# Designing a minibinder against a streptococcal phage protein

The target is the conserved phage C-terminal domain-containing protein from Streptococcus.

Target sequence: NTVLELEKVQTNKIDINDTDNNNIKSICQEVITYLNQVTKKNFNKNTASHHKYIKARLKEGYELKDFKHVVNVMAATWMGTDYERYLQPQTLFGNKFDSYLNRSIPKNIRSFASAVDERLGF

Starting binder: QDLLSNAFSGRSPEEIALIPMIISLNQAMFSVKKAAGGKATRRARRAVRILKRMRESTIEELERLS

Predicted starting complex, target first:
């Protein structure tokens, strides 16, 4: 396929990317570590399929801070609800990433805390 | 474009860190409940009370920065 071959030729300009590839891997590991810290889950920080989603968003120009924002917003939205199980790399960093990135953390954090306490039962 | 700035508009570094802290405190409370077998034992209630006080202090700081 001629179009794909031309794109491969243009990527040869990225020979300095050995350092960038290590940086990308480090960013992916940090994103998964942050997700685990916030959600108390235990996704393997070295899993290639988890890195795949994060790498795709990095190619689109998103940065580490964007991933942390998505984790924060979606954890604040879904933790303590039936949707908590969807706090995973595929969901958060997949094709809906931009939609999640544009969401706001709930303005009434006390309402959020009250809802958590009701579910907790203490 | 301004979409990313809208997501972070009006937020300080402290505000960004305080929200994850509140989330962590909520999760710690559920962990205490799970460790107590879902029962409100004296130790579980005491631990949850401490965590709620920490969450309240964190919320107050977040509101002060807002």
């Amino acid at each position: 396929n001629t179009v794909l071959e031309l794109e491969k030729v243009q990527t040869n300009k990225i020979d300095i990317n050995d350092t960038d590839n290590n940086n990308i891997k480090s960013i992916c590991q940090e994103v998964i570590t942050y997700l685990n810290q916030v959600t108390k889950k235990n996704f393997n920080k070295n899993t290639a399929s988890h890195h795949k989603y994060i790498k795709a968003r990095l190619k689109e120009g998103y940065e580490l801070k964007d991933f942390k924002h998505v984790v924060n917003v979606m954890a604040a939205t879904w933790m303590g609800t039936d949707y908590e199980r969807y706090l995973q790399p595929q969901t958060l960093f997949g094709n809906k990433f931009d939609s999640y990135l544009n969401r706001s953390i709930p303005k009434n954090i006390r309402s959020f805390a009250s809802a958590v306490d009701e579910r907790l039962g203490f | 474009q301004d979409l990313l700035s809208n997501a972070f508009s009006g937020r300080s570094p402290e505000e960004i860190a305080l929200i994850p802290m509140i989330i962590s405190l909520n999760q710690a409370m559920f962990s205490v409940k799970k460790a107590a077998g879902g029962k409100a034992t004296r130790r579980a209630r005491r631990a949850v009370r401490i965590l709620k006080r920490m969450r309240e202090s964190t919320i107050e700081e977040l509101e002060r920065l807002s």

All structures and binding outcomes described here were computed, and none was measured.

## 1. Ile16 to Tyr and Lys33 to Arg

Changing binder Ile16 to Tyr and Lys33 to Arg, both in helix 2, was predicted to be harmless but no help. The starting design, the first parent, could not be placed reliably on the target. In the variant, Tyr16 grazed target Asn72, while Arg33 lay against target Leu120 and Phe122 and hydrogen-bonded to the Leu120 backbone. Neither change was kept.

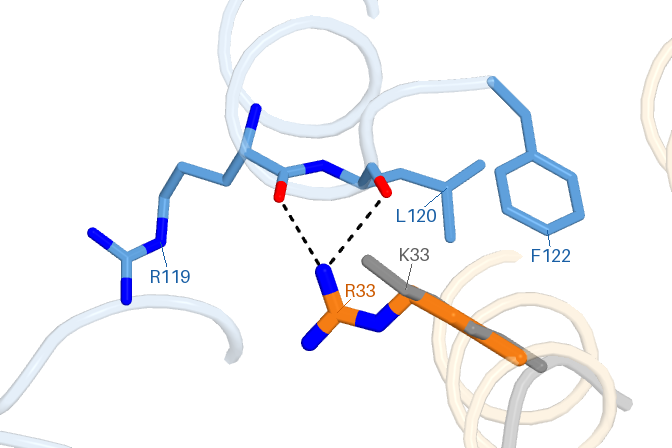
Lys33 to Arg beside target Arg119, Leu120 and Phe122, with the old side chain gray, the new one orange and target residues blue. Dashes in these pictures mark polar contacts in a single prediction; a bond that most other predictions lack is treated as absent in the text.

## 2. Ala40 to Val and Arg45 to His

With Ala40 to Val in a binder loop and Arg45 to His in helix 3, the variant scored level with the parent. Both new side chains rested on target Phe122, whose ring suits a nonpolar or aromatic neighbor. These contacts brought no computed advantage, and the parent stayed.

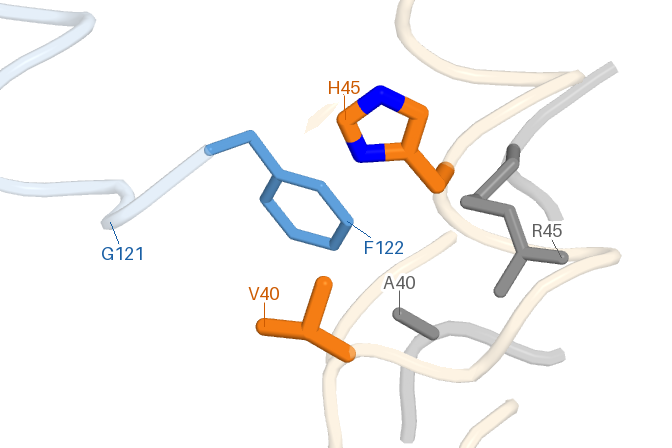
Ala40 to Val and Arg45 to His near target Gly121 and Phe122.

## 3. Ala7 to Asp and Pro20 to Glu

Ala7 to Asp in binder helix 1 and Pro20 to Glu in helix 2 left the modelled interface about as good as before. Neither carboxylate found a lasting partner on the target, which may explain the indifference. Both were dropped.

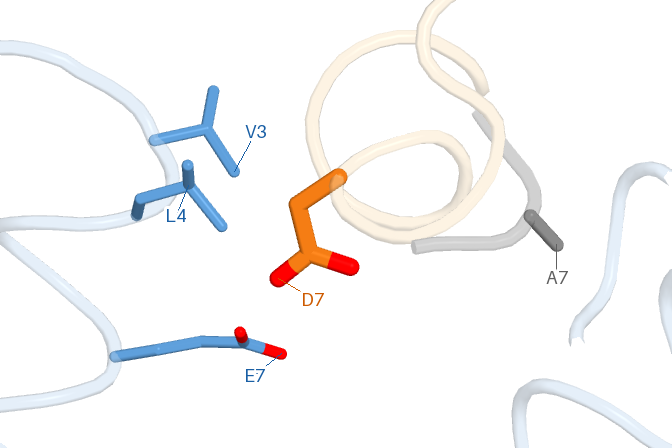
Ala7 to Asp with target Val3, Leu4 and Glu7, the old binder overlaid on the new pose.

## 4. Arg11 to Leu and Ser24 to Thr

Binder Arg11 to Leu, in the loop before helix 2, and Ser24 to Thr, within that helix, were expected to make little difference. Leucine offered a nonpolar surface in place of a charge, and threonine added a methyl group, but neither engaged the target consistently. The starting design remained the parent.

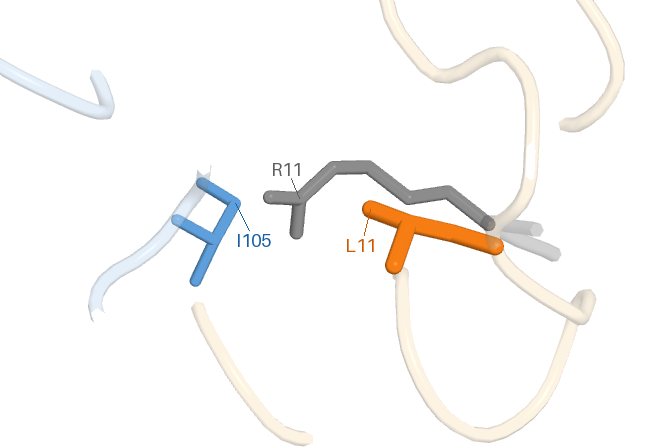
Arg11 to Leu near target Ile105.

## 5. Lys52 to Ile and Arg55 to Tyr

Lys52 to Ile and Arg55 to Tyr, both in binder helix 3, gave a variant that scored below the parent. Two positive charges a helical turn apart had given way to uncharged, bulky groups. Neither design had a dependable placement, so contacts could not explain the decline. The changes were discarded.

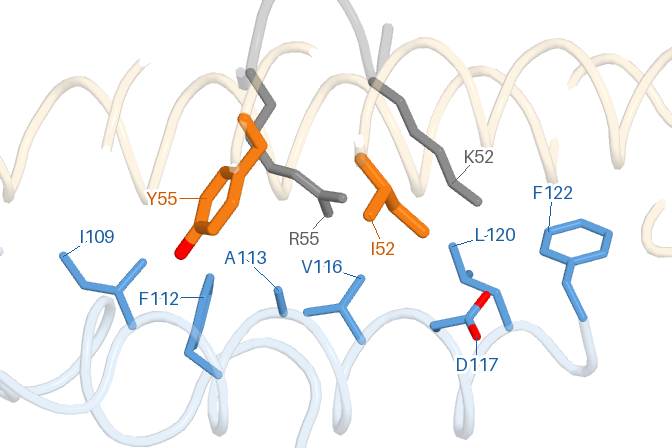
Lys52 to Ile and Arg55 to Tyr with target Ala113, Val116, Asp117 and Leu120.

## 6. Asn6 to Asp and Ala40 to Pro

With Asn6 to Asp in binder helix 1 and Ala40 to Pro in the loop before helix 3, the modelled interface improved. The binder now had a definite placement, in which Pro40 sat against target Phe122 and Asp6 had no regular partner.

Proline rings stack well on aromatic rings and also stiffen loops. Val40 had reached Phe122 without a gain, so stiffening may have mattered, although Asp6 could have contributed indirectly. This variant became the parent.

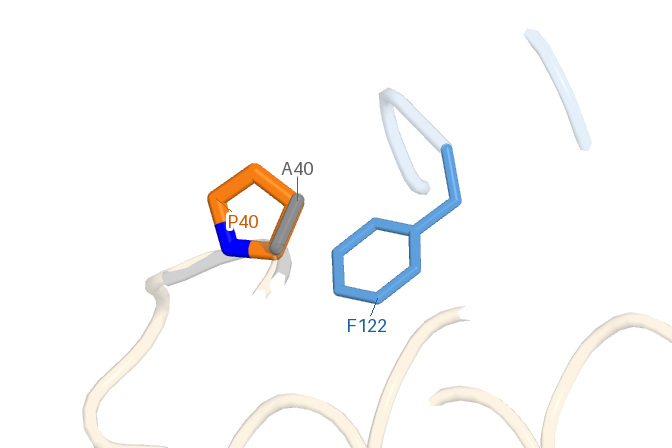
Ala40 to Pro beside target Phe122, the old binder overlaid on the new pose.

## 7. Arg11 to Met and Leu62 to Phe

Binder Arg11 to Met and Leu62 to Phe were together predicted to be harmful. In the parent, loop residue Arg11 had no stable target contact, while Leu62, near the end of helix 3, lay against target Ile109. The variant could not be docked reliably, and the old contacts did not reveal why two nonpolar replacements fared poorly. Neither was retained.

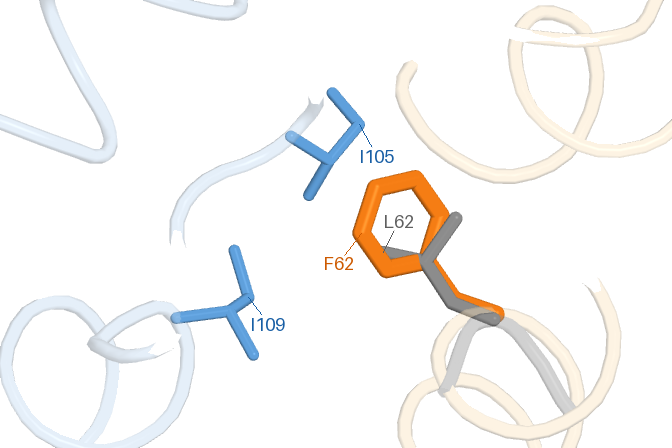
Leu62 to Phe with target Ile105 and Ile109, the variant overlaid on the parent's pose.

## 8. Asn26 to Ile and Phe30 to Leu

After Asn26 to Ile and Phe30 to Leu in binder helix 2, the modelled interface deteriorated. Asn26 had touched target Val116, and Phe30 had spread across target Val116, Arg119 and Leu120. The variant's placement was uncertain. Leucine may have covered that patch less well than a flat ring, or the branched Ile26 may have fitted badly. The parent stood.

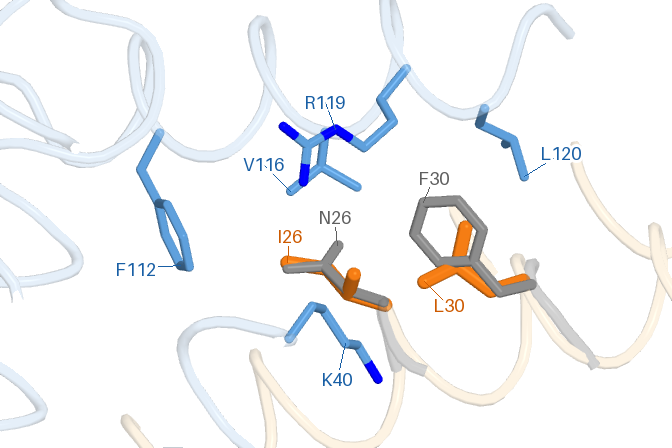
Asn26 to Ile and Phe30 to Leu with target Val116, Arg119 and Leu120, the variant overlaid on the parent's pose.

## 9. Gln27 to Glu and Glu56 to Asp

Gln27 to Glu in binder helix 2 and Glu56 to Asp in helix 3 were inferior by the score. Gln27 had only brushed target Gln37, whereas Glu56 had formed a salt bridge with target Arg110. No reliable pose remained. Aspartate keeps the charge but is one carbon shorter, so it may have lacked the reach; the new charge at position 27 was another possible cause. Both were rejected.

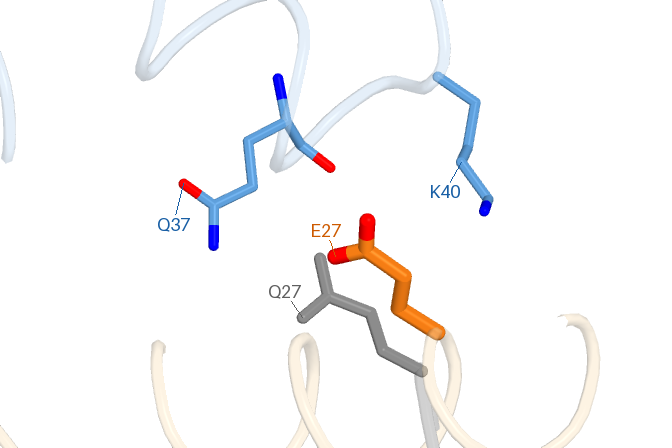
Gln27 to Glu near target Gln37 and Lys40.

## 10. Lys33 to Tyr and Glu63 to Gly

Lys33 to Tyr in binder helix 2, with Glu63 to Gly in helix 3, scored far below the parent. Lys33 had lain along target Leu120 and Phe122 and hydrogen-bonded to the Leu120 backbone, and Glu63 had paired with target Arg110. The variant had no trustworthy placement.

Arginine had made the same contacts at position 33, suggesting a need for a long, flexible hydrogen-bond donor that tyrosine could not meet. Glycine may also have loosened helix 3. Neither change went forward.

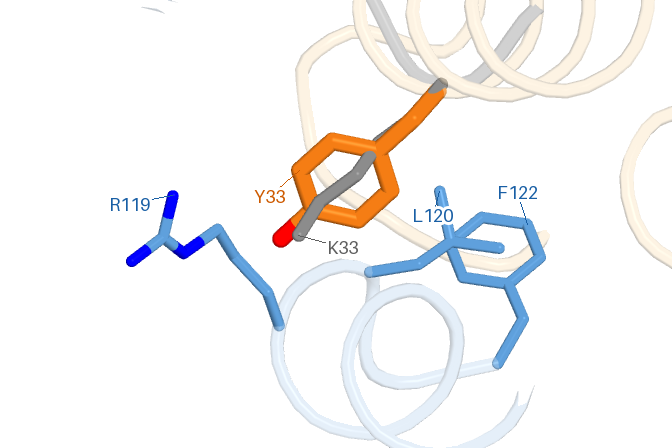
Lys33 to Tyr with target Arg119, Leu120 and Phe122, the variant overlaid on the parent's pose.

## 11. Ile22 to Val and Arg55 to Gln

Ile22 to Val in binder helix 2 and Arg55 to Gln in helix 3 were expected to hurt badly. Ile22 had skimmed target Ile109 and Phe112, while Arg55 had rested on target Ala113 and formed a salt bridge with Asp117. The variant's pose was unresolved. Glutamine cannot supply that charge pair, a plausible cause given that Tyr55 had also appeared in a poorer variant, though shortening Ile22 may have added to it. The parent was kept.

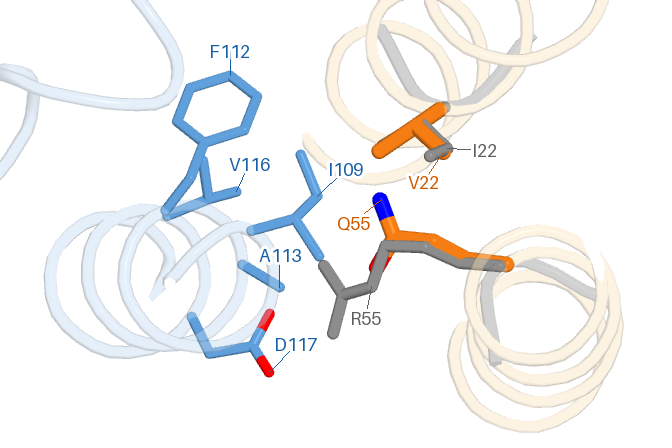
Ile22 to Val and Arg55 to Gln with target Ile109, Phe112, Ala113 and Asp117, the variant overlaid on the parent's pose.

## 12. Gln27 to Arg and Phe30 to Tyr

The variant carrying Gln27 to Arg and Phe30 to Tyr in binder helix 2 was inferior by the score. Gln27's light touch on target Gln37 and Phe30's broad contact with target Val116, Arg119 and Leu120 gave way to an uncertain pose. Arginine might have been repelled by nearby target Lys40, or the added hydroxyl might have suited the largely nonpolar patch poorly. Both were set aside.

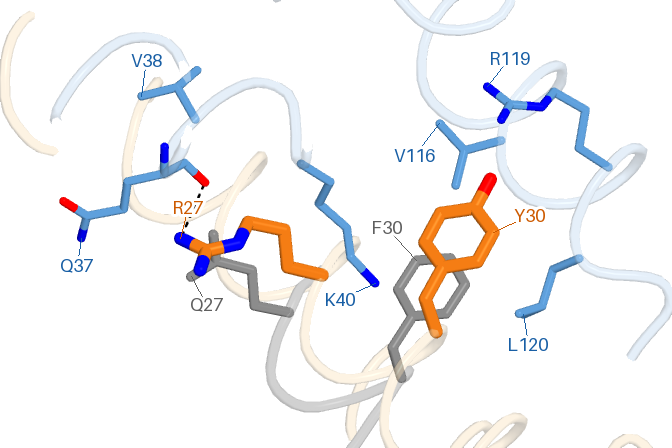
Gln27 to Arg and Phe30 to Tyr with target Gln37, Lys40, Val116, Arg119 and Leu120.

## 13. Arg11 to Trp and Leu62 to Tyr

Binder Arg11 to Trp and Leu62 to Tyr scored far above the parent. Where Arg11 had found no steady partner, Trp11 settled against target Val73 and Ile105. Leu62 had met only target Ile109, but Tyr62 also reached Ile105 and Pro106 and hydrogen-bonded to the Pro106 backbone. The pose shifted, and binder Glu15, Ile19 and Ile22 came to rest against target Ile105, Pro106 and Phe112, respectively.

The variant with Met11 and Phe62 had fared poorly, which suggests that nonpolar character alone was insufficient. Tryptophan's broad ring, tyrosine's hydroxyl, or both may have secured this target loop. The variant became the parent.

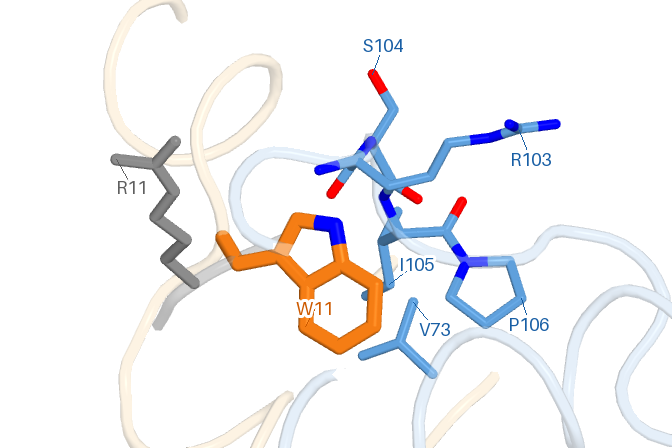
Arg11 to Trp with target Val73, Ile105 and Pro106, the old binder overlaid on the new pose.

## 14. Ile23 to Leu and Gln27 to Leu

With Ile23 to Leu and Gln27 to Leu in binder helix 2, the modelled interface deteriorated sharply. Ile23 had nestled among target Val38, Asn72 and Phe112. In this parent, Gln27 lay against target Gln37 and hydrogen-bonded to its backbone and to target Lys40. The variant could not be positioned with confidence. A leucine side chain cannot make those hydrogen bonds, and it branches differently from isoleucine, so either change could have been responsible. Neither was kept.

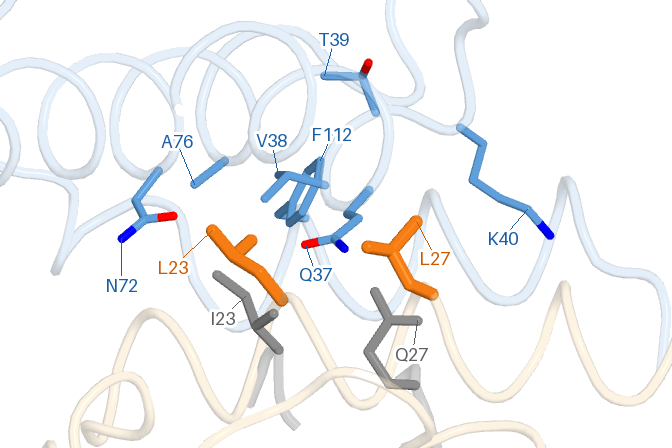
Ile23 to Leu and Gln27 to Leu with target Gln37, Val38, Lys40, Asn72 and Phe112.

## 15. Pro20 to Lys and Glu63 to Asn

Pro20 to Lys in binder helix 2 and Glu63 to Asn in helix 3 were predicted to be helpful. Lys20 merely grazed target Asn72, as proline had. Asn63 gave up the salt bridge with target Arg110 for faint contacts with Lys107 and Arg110, and binder Ile19 lost its contact with target Pro106.

These contacts did not explain the gain. Removing a proline may have steadied helix 2, although Glu20 had brought no benefit in an earlier pair. The variant became the parent.

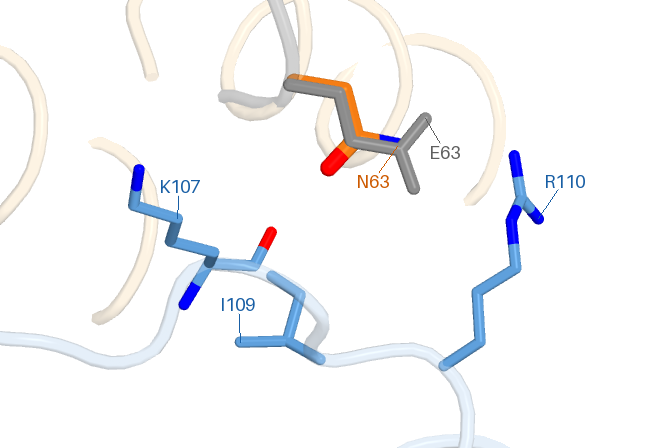
Glu63 to Asn with target Lys107, Ile109 and Arg110.

## 16. Ala7 to Gly and Phe8 to Tyr

Ala7 to Gly in binder helix 1 and Phe8 to Tyr in the following loop were predicted to be very harmful. Ala7 had no persistent target contact and Phe8 only skimmed target Asn102, yet the variant had no dependable pose. Such sparse contacts explained little; the changes may have disturbed the binder's own structure leading into Trp11. Both were dropped.

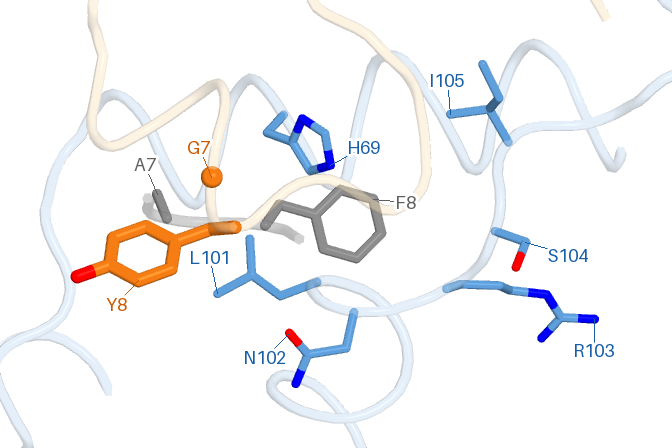
Ala7 to Gly and Phe8 to Tyr with target His69, Asn102 and Ile105, the variant overlaid on the parent's pose.

## 17. Leu3 to Ile and Ile23 to Leu

Leu3 to Ile in binder helix 1 and Ile23 to Leu in helix 2 scored far below the parent. Position 3 engaged the target in neither design. Leu23 kept isoleucine's contacts with target Asn72 and Phe112 but lost Val38, and the salt bridge between binder Lys52 and target Asp117 disappeared. Since the two side chains are isomers, this suggested that shape mattered at position 23, though an indirect effect of Ile3 remained possible. The parent stayed.

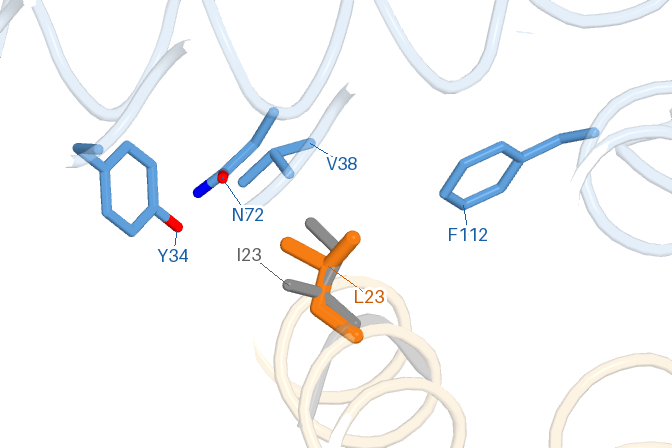
Ile23 to Leu with target Tyr34, Val38, Asn72 and Phe112.

## 18. Ile23 to Val and Gln27 to Arg

Ile23 to Val and Gln27 to Arg in binder helix 2 were far inferior by the score. In the parent, Ile23 sat against target Val38, Asn72 and Phe112, and Gln27 lightly touched target Gln37, Val38 and Lys40. The variant's placement was unreliable. Valine shares isoleucine's branching but is a carbon smaller and may have underfilled the site, while arginine again put a positive charge near target Lys40. Neither was retained.

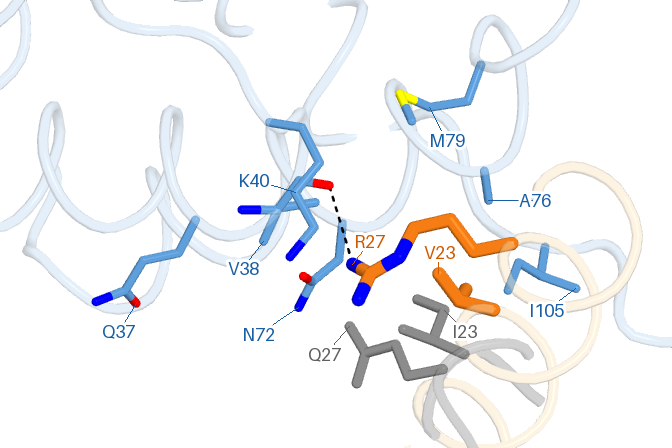
Ile23 to Val and Gln27 to Arg with target Gln37, Val38, Lys40 and Asn72.

## What the target wants from a binder

The best design came from variant 15. It scored far above the start and had a confidently predicted interface, carrying Asn6 to Asp, Arg11 to Trp, Pro20 to Lys, Ala40 to Pro, Leu62 to Tyr and Glu63 to Asn.

Final binder: QDLLSDAFSGWSPEEIALIKMIISLNQAMFSVKKAAGGKPTRRARRAVRILKRMRESTIEEYNRLS

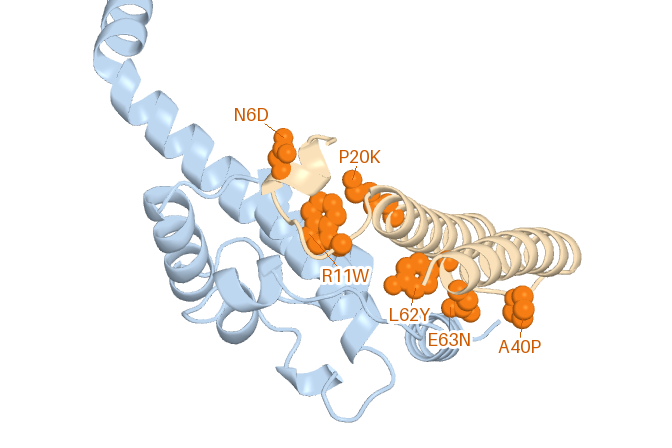
The whole final complex, with the target pale blue, the binder pale orange and side chains that differ from the start as orange spheres.

The predictions favored large aromatic residues around target Ile105. Binder Trp11 finished against target His69 and Ile105, and Tyr62 covered Ile105, Pro106 and Ile109 while hydrogen-bonding to the Pro106 backbone.

Along binder helix 2, they favored isoleucine at 22 and 23 against target Phe112, a neutral polar glutamine at 27, and phenylalanine at 30 over target Val116, Arg119 and Leu120. A long hydrogen-bond donor at binder position 33 suited the target Leu120 backbone, with binder Pro40 and Val48 against neighboring Phe122. On helix 3, the favored arrangement set positive Lys52 and Arg55 opposite target Asp117, and a full-length Glu56 opposite target Arg110. The second bridge to Arg110, from binder position 63, was dispensable.

The predictions argued against neutralizing binder position 55, shortening Glu56, putting glycine into the helices, or replacing Ile23, Gln27 or Phe30, even with close relatives. Because changes were always tested in pairs, each single-position preference remains an inference.